Engineer: The target is a BLUF domain protein from Spirosoma pollinicola: MAHCIVYFSTSVRLFDQEDILNILQQSHQHNAQAGITGILLYMHGHIIQVVEGEQQAVVALFKRIEMDPRHKNVACVLNQSIAERLFAQWRMGYETLTTQQFGQIRTMIDVDQRLEIPAEENEPAILKTLKAFYKINHQG

The starting binder is a nanobody: QVQLVESGGGLVQAGGSLRLSCAASGFTVRTNDMYWYRQAPGKEREWVAAIKGSDGKGEYADSVKGRFTISRDNAKNTVYLQMNSLKPEDTAVYYCYVYHNDPYWGQGTQVTVSA

Backbone model:
Amino acid sequence: MAHCIVYFSTSVRLFDQEDILNILQQSHQHNAQAGITGILLYMHGHIIQVVEGEQQAVVALFKRIEMDPRHKNVACVLNQSIAERLFAQWRMGYETLTTQQFGQIRTMIDVDQRLEIPAEENEPAILKTLKAFYKINHQG
Amino acid sequence: QVQLVESGGGLVQAGGSLRLSCAASGFTVRTNDMYWYRQAPGKEREWVAAIKGSDGKGEYADSVKGRFTISRDNAKNTVYLQMNSLKPEDTAVYYCYVYHNDPYWGQGTQVTVSA
Repeated sequence: MAHCIVYFSTSVRLFDQEDILNILQQSHQHNAQAGITGILLYMHGHIIQVVEGEQQAVVALFKRIEMDPRHKNVACVLNQSIAERLFAQWRMGYETLTTQQFGQIRTMIDVDQRLEIPAEENEPAILKTLKAFYKINHQG
Repeated sequence: QVQLVESGGGLVQAGGSLRLSCAASGFTVRTNDMYWYRQAPGKEREWVAAIKGSDGKGEYADSVKGRFTISRDNAKNTVYLQMNSLKPEDTAVYYCYVYHNDPYWGQGTQVTVSA
């Protein structure tokens, strides 16, 4: 059993690939020591991140993420237990999104929020969508 | 030890100019992105400008574009914020920021723009 947070935010400036890779490298040791896995998705100033791990570690990381001045408008869209990690192989994976992919992910957040994910469903629509995007890009 | 020390703040009339300095130690400004933020009384801290370590290009918040210029002197390991055409709305404490293994803030320097 693991804890998962998915959040959206806006970068304070537009990042290129070098900027994102540097940010991920800066956090790599901390994430490894805390047992954090996940992915970061980026599209033209829009950030989506999934962080997974032990609940206390994930919550502590998210508090630090909220305080990072390099982004703003941090909105947590998922904060719950999950049966098992979705991105356990990645200390933090990274992908860029197309405008269409970003729109699809935004739609799934709206679906999850309106439906209030029924108890009999084990995986929110947002996580299913992110997993599918990761699988496609990884085979790619 | 990473340290950032801001200086150059003060009282200036609207339309005037100031140059802020951020002297850095414990890392090299040439290889690190550097940021300026400001916080006015009763407001949240806001991003003002950044200089990219790799190429030295500046980026600016919309509210300061055309008036402020970020630059650096790699030999002095110092980042500057040239502030021109100052307005009372620019009154704030200005902070230098870097992420270098951990986040680091300077102590801030007060800029006060009188009407």

How does it sit, numbering each chain sequentially?

Analyst: Every structure and outcome here is a computational prediction, and none comes from an assay. In the binder's CDR2, Lys52 forms salt bridges with target Asp16, Glu18 and Asp19. Binder Asp33, Tyr35, Trp47 and Glu59 surround target Arg13, while binder Tyr37, Tyr97, Tyr99 and Trp105 cover the target loop carrying Pro69 and Arg70.

Engineer: The first round puts aspartate in place of Ala50 and methionine in place of Pro103. What happens?

Analyst: Ala50 only grazes target Arg13, and Pro103 has no lasting contact. The modelled interface improves, making this the template, the design that further substitutions build on. Asp50 forms a salt bridge with Arg13, which loses its polar bonds to binder Asp33, Tyr35 and Glu59. Met103 lies against target Arg64, Met67 and Asp68. Either substitution could be responsible.

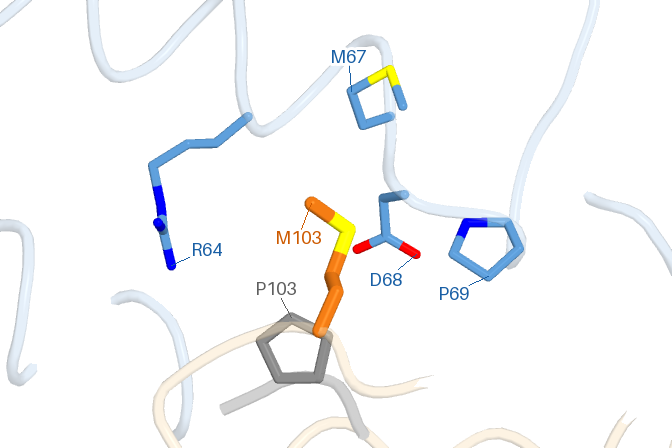
Methionine (orange) in place of Pro103 (gray), with target Arg64, Met67, Asp68 and Pro69 in blue. Throughout, dashed lines are the polar contacts of just the one model drawn; the description keeps to bonds found in a majority of the models.

Engineer: What about tyrosine in place of Ser54 and glutamate in place of Met103?

Analyst: Ser54 hydrogen-bonds to target Glu18, and Met103 covers the patch around target Met67. The predicted loss is large. No reliable binding arrangement emerges, perhaps because tyrosine is too bulky or glutamate repels target Asp68.

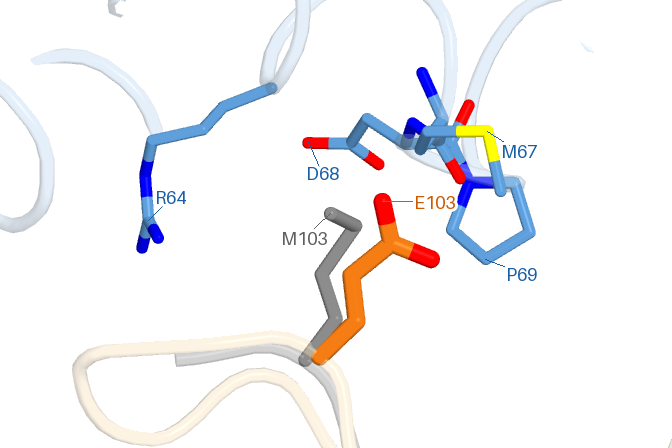
Glutamate in place of Met103, overlaid on the template's pose near target Met67 and Asp68.

Engineer: And serine in place of Asp50?

Analyst: Asp50 pairs with target Arg13. Predicted affinity is lower. Serine still hydrogen-bonds to that arginine, but a neutral hydroxyl probably cannot match the attraction between opposite charges.

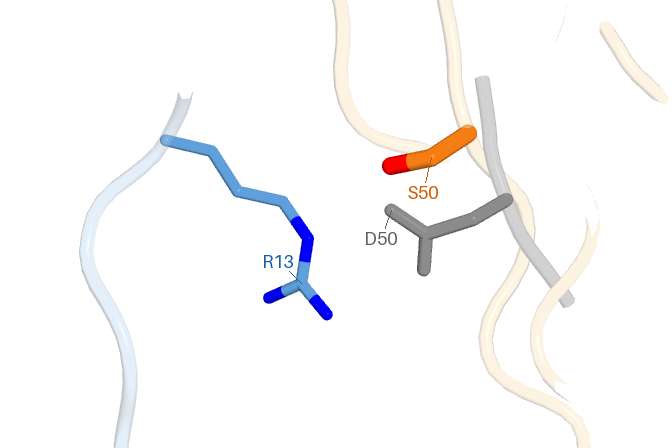
Serine in place of Asp50, beside target Arg13.

Engineer: How does arginine in place of Lys52 fare?

Analyst: Lys52 bridges to target Asp16, Glu18 and Asp19. The substitution is predicted to be advantageous and enters the template. Arg52 keeps those partners, and its broader charged group may span them better. Binder Tyr99 also gains contact with target Arg70, and binder Asp33 no longer sits near the like charge of target Asp19.

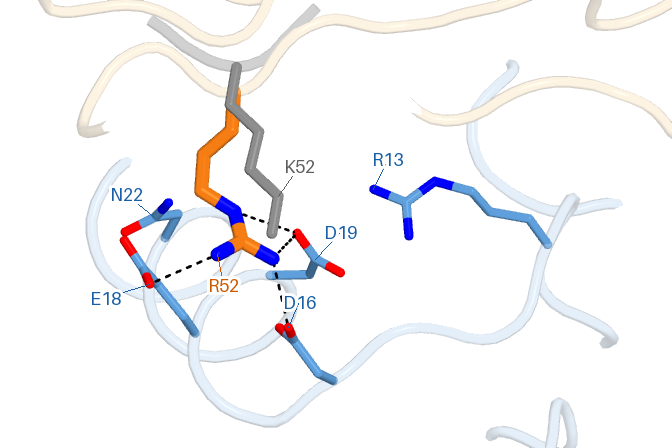
Arginine in place of Lys52, with target Asp16, Glu18 and Asp19.

Engineer: Asparagine in place of Tyr35, with lysine in place of Tyr99?

Analyst: Both tyrosines rest against target Arg70, and Tyr99 also meets target Gln26 and hydrogen-bonds to target Arg64. The modelled interface deteriorates sharply, leaving the binder's position uncertain. Lost ring contacts or a positive charge near the arginines could explain it.

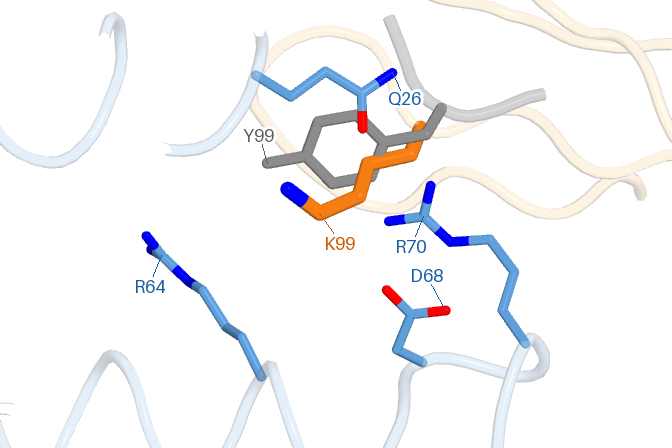
Lysine in place of Tyr99, with target Gln26, Arg64 and Arg70.

Engineer: What comes of tryptophan in place of Tyr35 and leucine in place of Arg52?

Analyst: Tyr35 touches target Arg70, while Arg52 engages the target's acidic cluster. The result is a predicted loss. Trp35 reaches target Phe15 as well as Arg70, but Leu52 only brushes target Arg13 and Asp19. The missing salt bridges are the likelier cause, though this round cannot separate the substitutions.

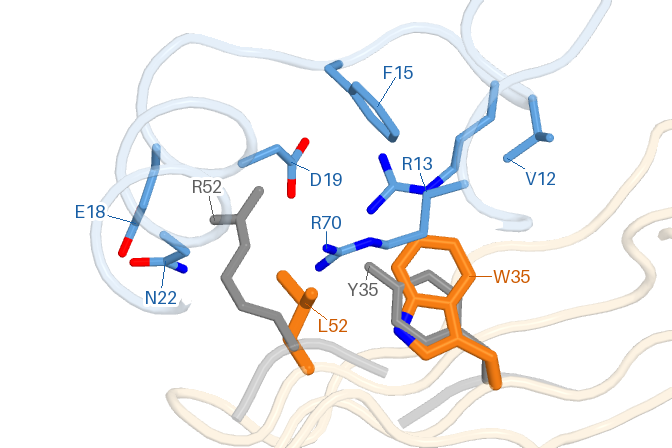
Leucine in place of Arg52 and tryptophan in place of Tyr35, with target Phe15, Asp19 and Arg70.

Engineer: Next is lysine in place of Asp33 and valine in place of Tyr99.

Analyst: Asp33 skims target Asn22 and Gln26, and Tyr99 contacts target Gln26, Arg64 and Arg70. Predicted affinity is far lower. With no dependable pose, the cause is unclear: valine may be too short, or the charge reversal unwelcome near target Arg13.

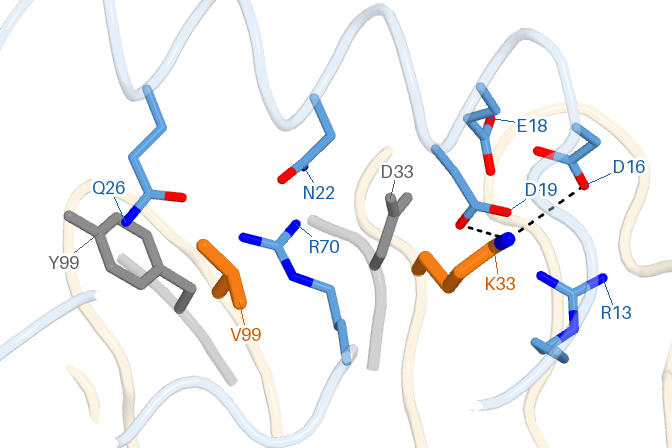
Valine in place of Tyr99 and lysine in place of Asp33, with target Arg13, Asn22, Gln26 and Arg70.

Engineer: And glutamate in place of Tyr97 alone?

Analyst: That ring lies against target Pro69 and Arg70. The substitution is predicted to be severely damaging, and the binder cannot be placed with confidence. Despite the nearby arginine, this site seems to need a broad surface more than a negative charge.

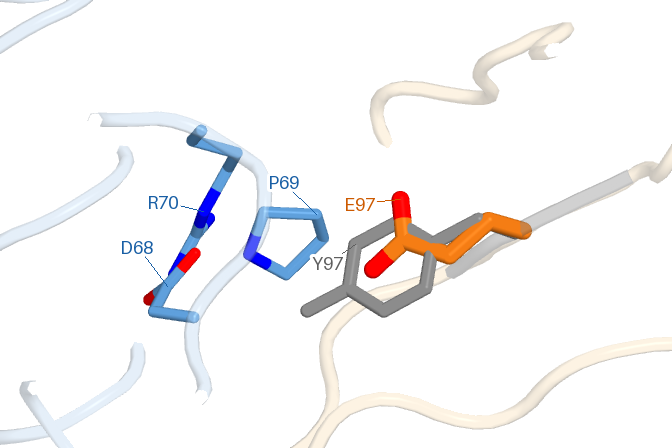
Glutamate in place of Tyr97, overlaid on the template's pose beside target Pro69 and Arg70.

Engineer: What does glutamine in place of Asp50 do?

Analyst: Asp50 supplies the salt bridge to target Arg13. A large predicted loss follows, with no trustworthy pose. Glutamine is neutral like serine but fares worse, suggesting that its extra length also fits poorly.

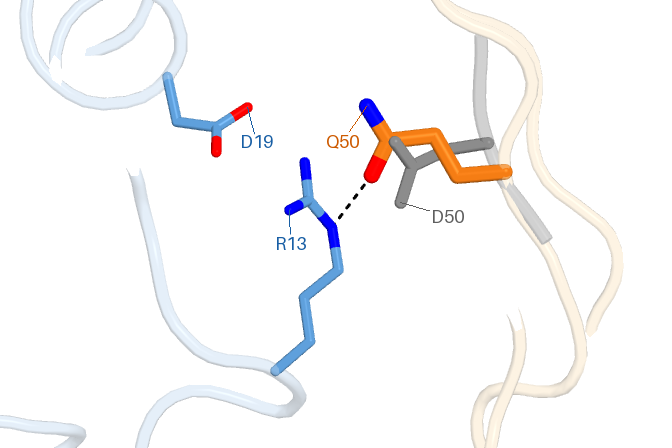
Glutamine in place of Asp50, with target Arg13 and Asp19.

Engineer: Aspartate in place of Glu59, plus arginine in place of Tyr99?

Analyst: Glu59 leans on target Arg13, and Tyr99 sits among target Gln26, Arg64 and Arg70. The modelled interface deteriorates. Asp59 gains a salt bridge to target Arg13, as does Arg99 to target Asp68, but Arg99 also approaches the positive charges of Arg64 and Arg70. That repulsion may outweigh the new pairings.

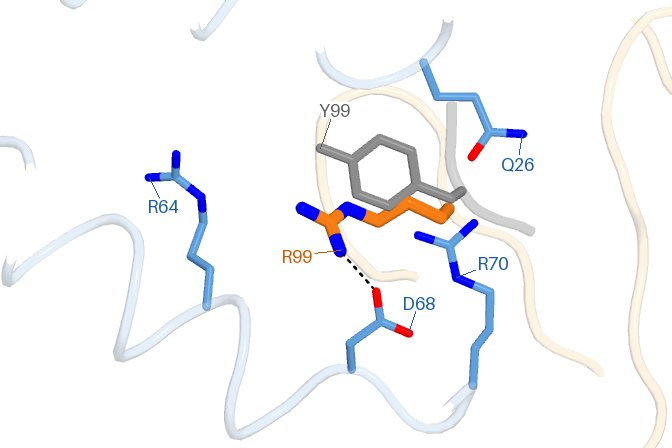
Arginine in place of Tyr99, with target Arg64, Asp68 and Arg70.

Engineer: How about leucine in place of Asp33 and glycine in place of Tyr35?

Analyst: Asp33 has only marginal contact with target Asn22 and Gln26, while Tyr35 meets target Arg70. Predicted affinity is much lower, and the binding geometry is unresolved. Removing the ring may leave a gap, though leucine could contribute.

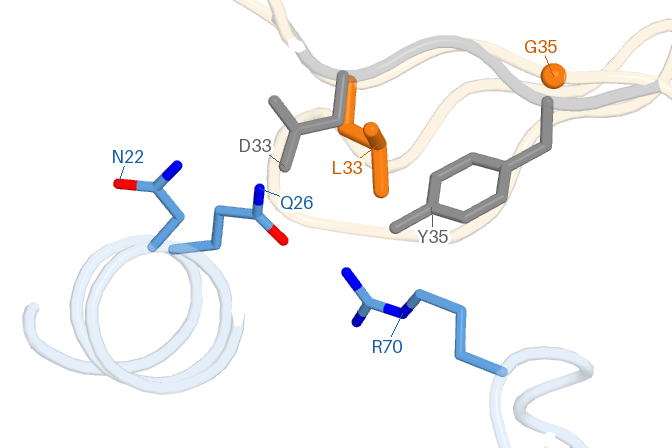
Leucine in place of Asp33 and glycine in place of Tyr35, overlaid on the template's pose with target Asn22, Gln26 and Arg70.

Engineer: And tryptophan in place of both Tyr35 and Tyr97?

Analyst: Both touch target Arg70, and Tyr97 also covers target Pro69. This brings a predicted gain and becomes the template. Trp35 adds target Phe15, and Trp97 keeps the tyrosine's partners. Binder Asp33 gains a hydrogen bond to target Asn22, while binder Tyr99 leaves Arg70. Larger rings plausibly fill the interface better, but neither can be credited alone.

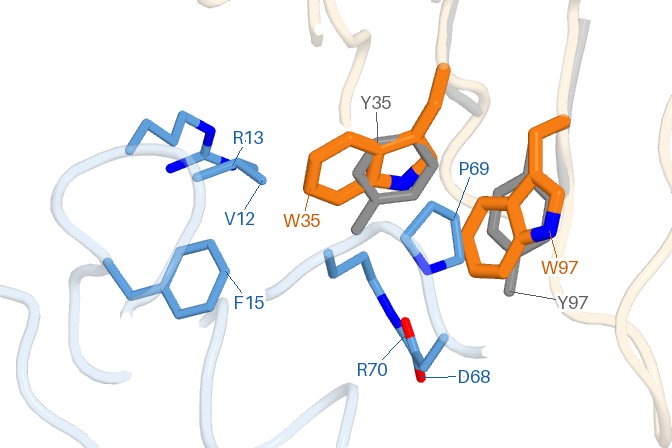
Tryptophan in place of Tyr35 and Tyr97, with target Phe15, Pro69 and Arg70.

Engineer: What about glutamate in place of both Trp35 and Asp50?

Analyst: Trp35 spans target Phe15 and Arg70, and Asp50 holds target Arg13. The pair is predicted to be highly damaging, with no convincing placement. The lost ring, the longer acid at position 50, or both may be responsible.

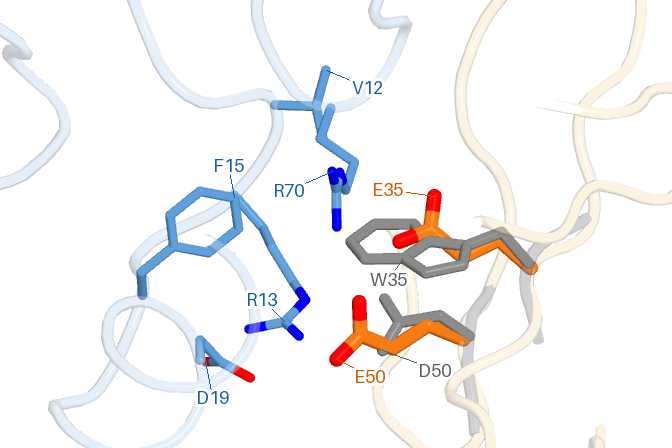
Glutamate in place of Trp35 and Asp50, overlaid on the template's pose with target Arg13, Phe15 and Arg70.

Engineer: Methionine in place of Tyr99?

Analyst: Tyr99 now rests only on target Gln26. The substitution is predicted to be tolerated, with essentially no change, so the template keeps tyrosine. Methionine makes the same contact, suggesting that a ring is dispensable here.

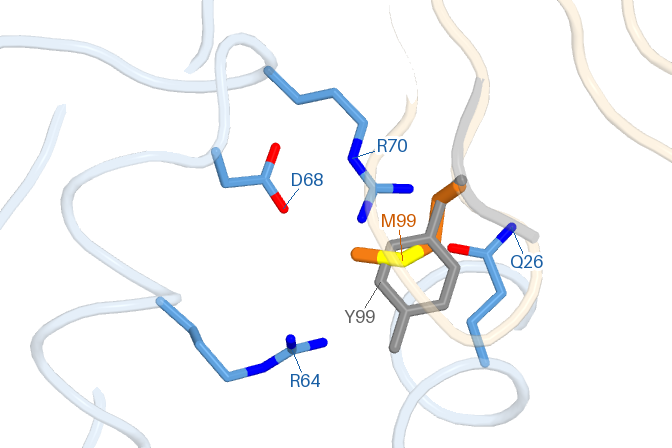
Methionine in place of Tyr99, with target Gln26, Arg64 and Arg70.

Engineer: And leucine in place of Trp97 with arginine in place of Tyr99?

Analyst: Trp97 covers target Pro69 and Arg70, and Tyr99 meets target Gln26. The modelled interface deteriorates greatly. Leu97 retains only Pro69, while Arg99 pairs with target Asp68 but sits near target Arg64 and Arg70. Among other shifts, binder Trp35 loses target Phe15 and binder Trp105 loses Pro69. Poorer packing and repulsion may both contribute.

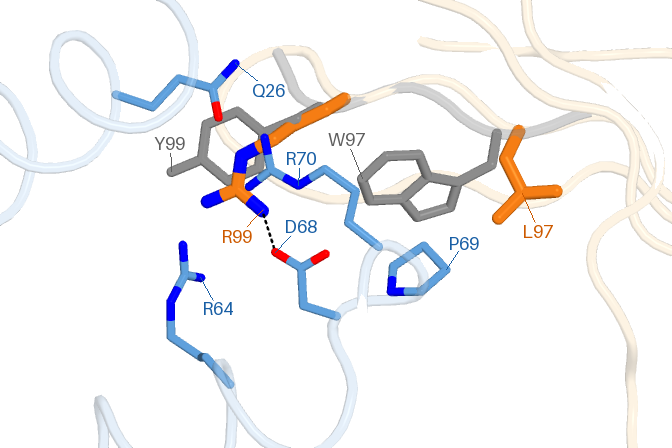
Arginine in place of Tyr99 and leucine in place of Trp97, with target Arg64, Asp68, Pro69 and Arg70.

Engineer: Which design comes out best overall?

Analyst: The template carrying Trp35, Asp50, Arg52, Trp97 and Met103, which has a confidently modelled interface and a large predicted gain over the start: QVQLVESGGGLVQAGGSLRLSCAASGFTVRTNDMWWYRQAPGKEREWVADIRGSDGKGEYADSVKGRFTISRDNAKNTVYLQMNSLKPEDTAVYYCWVYHNDMYWGQGTQVTVSA

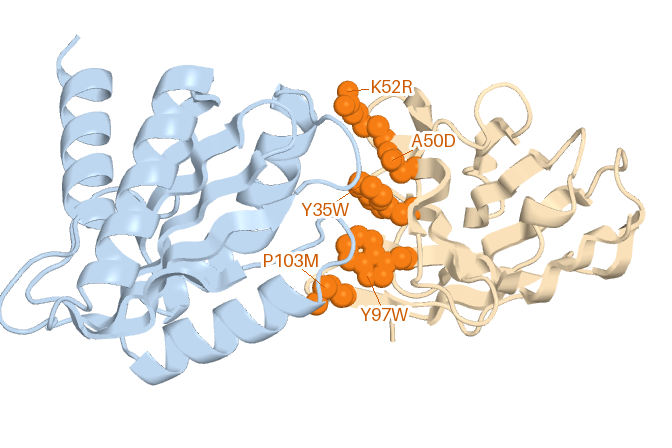
The final complex, with the target pale blue, the binder pale orange and side chains that differ from the start as orange spheres.

Engineer: So what does this target want from a binder?

Analyst: The predictions favor large aromatics at binder positions 35 and 97 against target Phe15, Pro69 and Arg70, a short acid at 50 for target Arg13, and arginine at 52 for the acidic cluster. Methionine at 103 appears to suit the patch around target Met67, though its effect is never isolated. Framework Tyr37, Trp47 and Trp105 add contacts but are never varied. At binder position 99, a sizeable neutral side chain such as tyrosine or methionine serves. The predictions argue against small or acidic residues at 35 and 97, neutral ones at 50 and 52, and positive charge at 99, although much of that evidence comes from paired substitutions.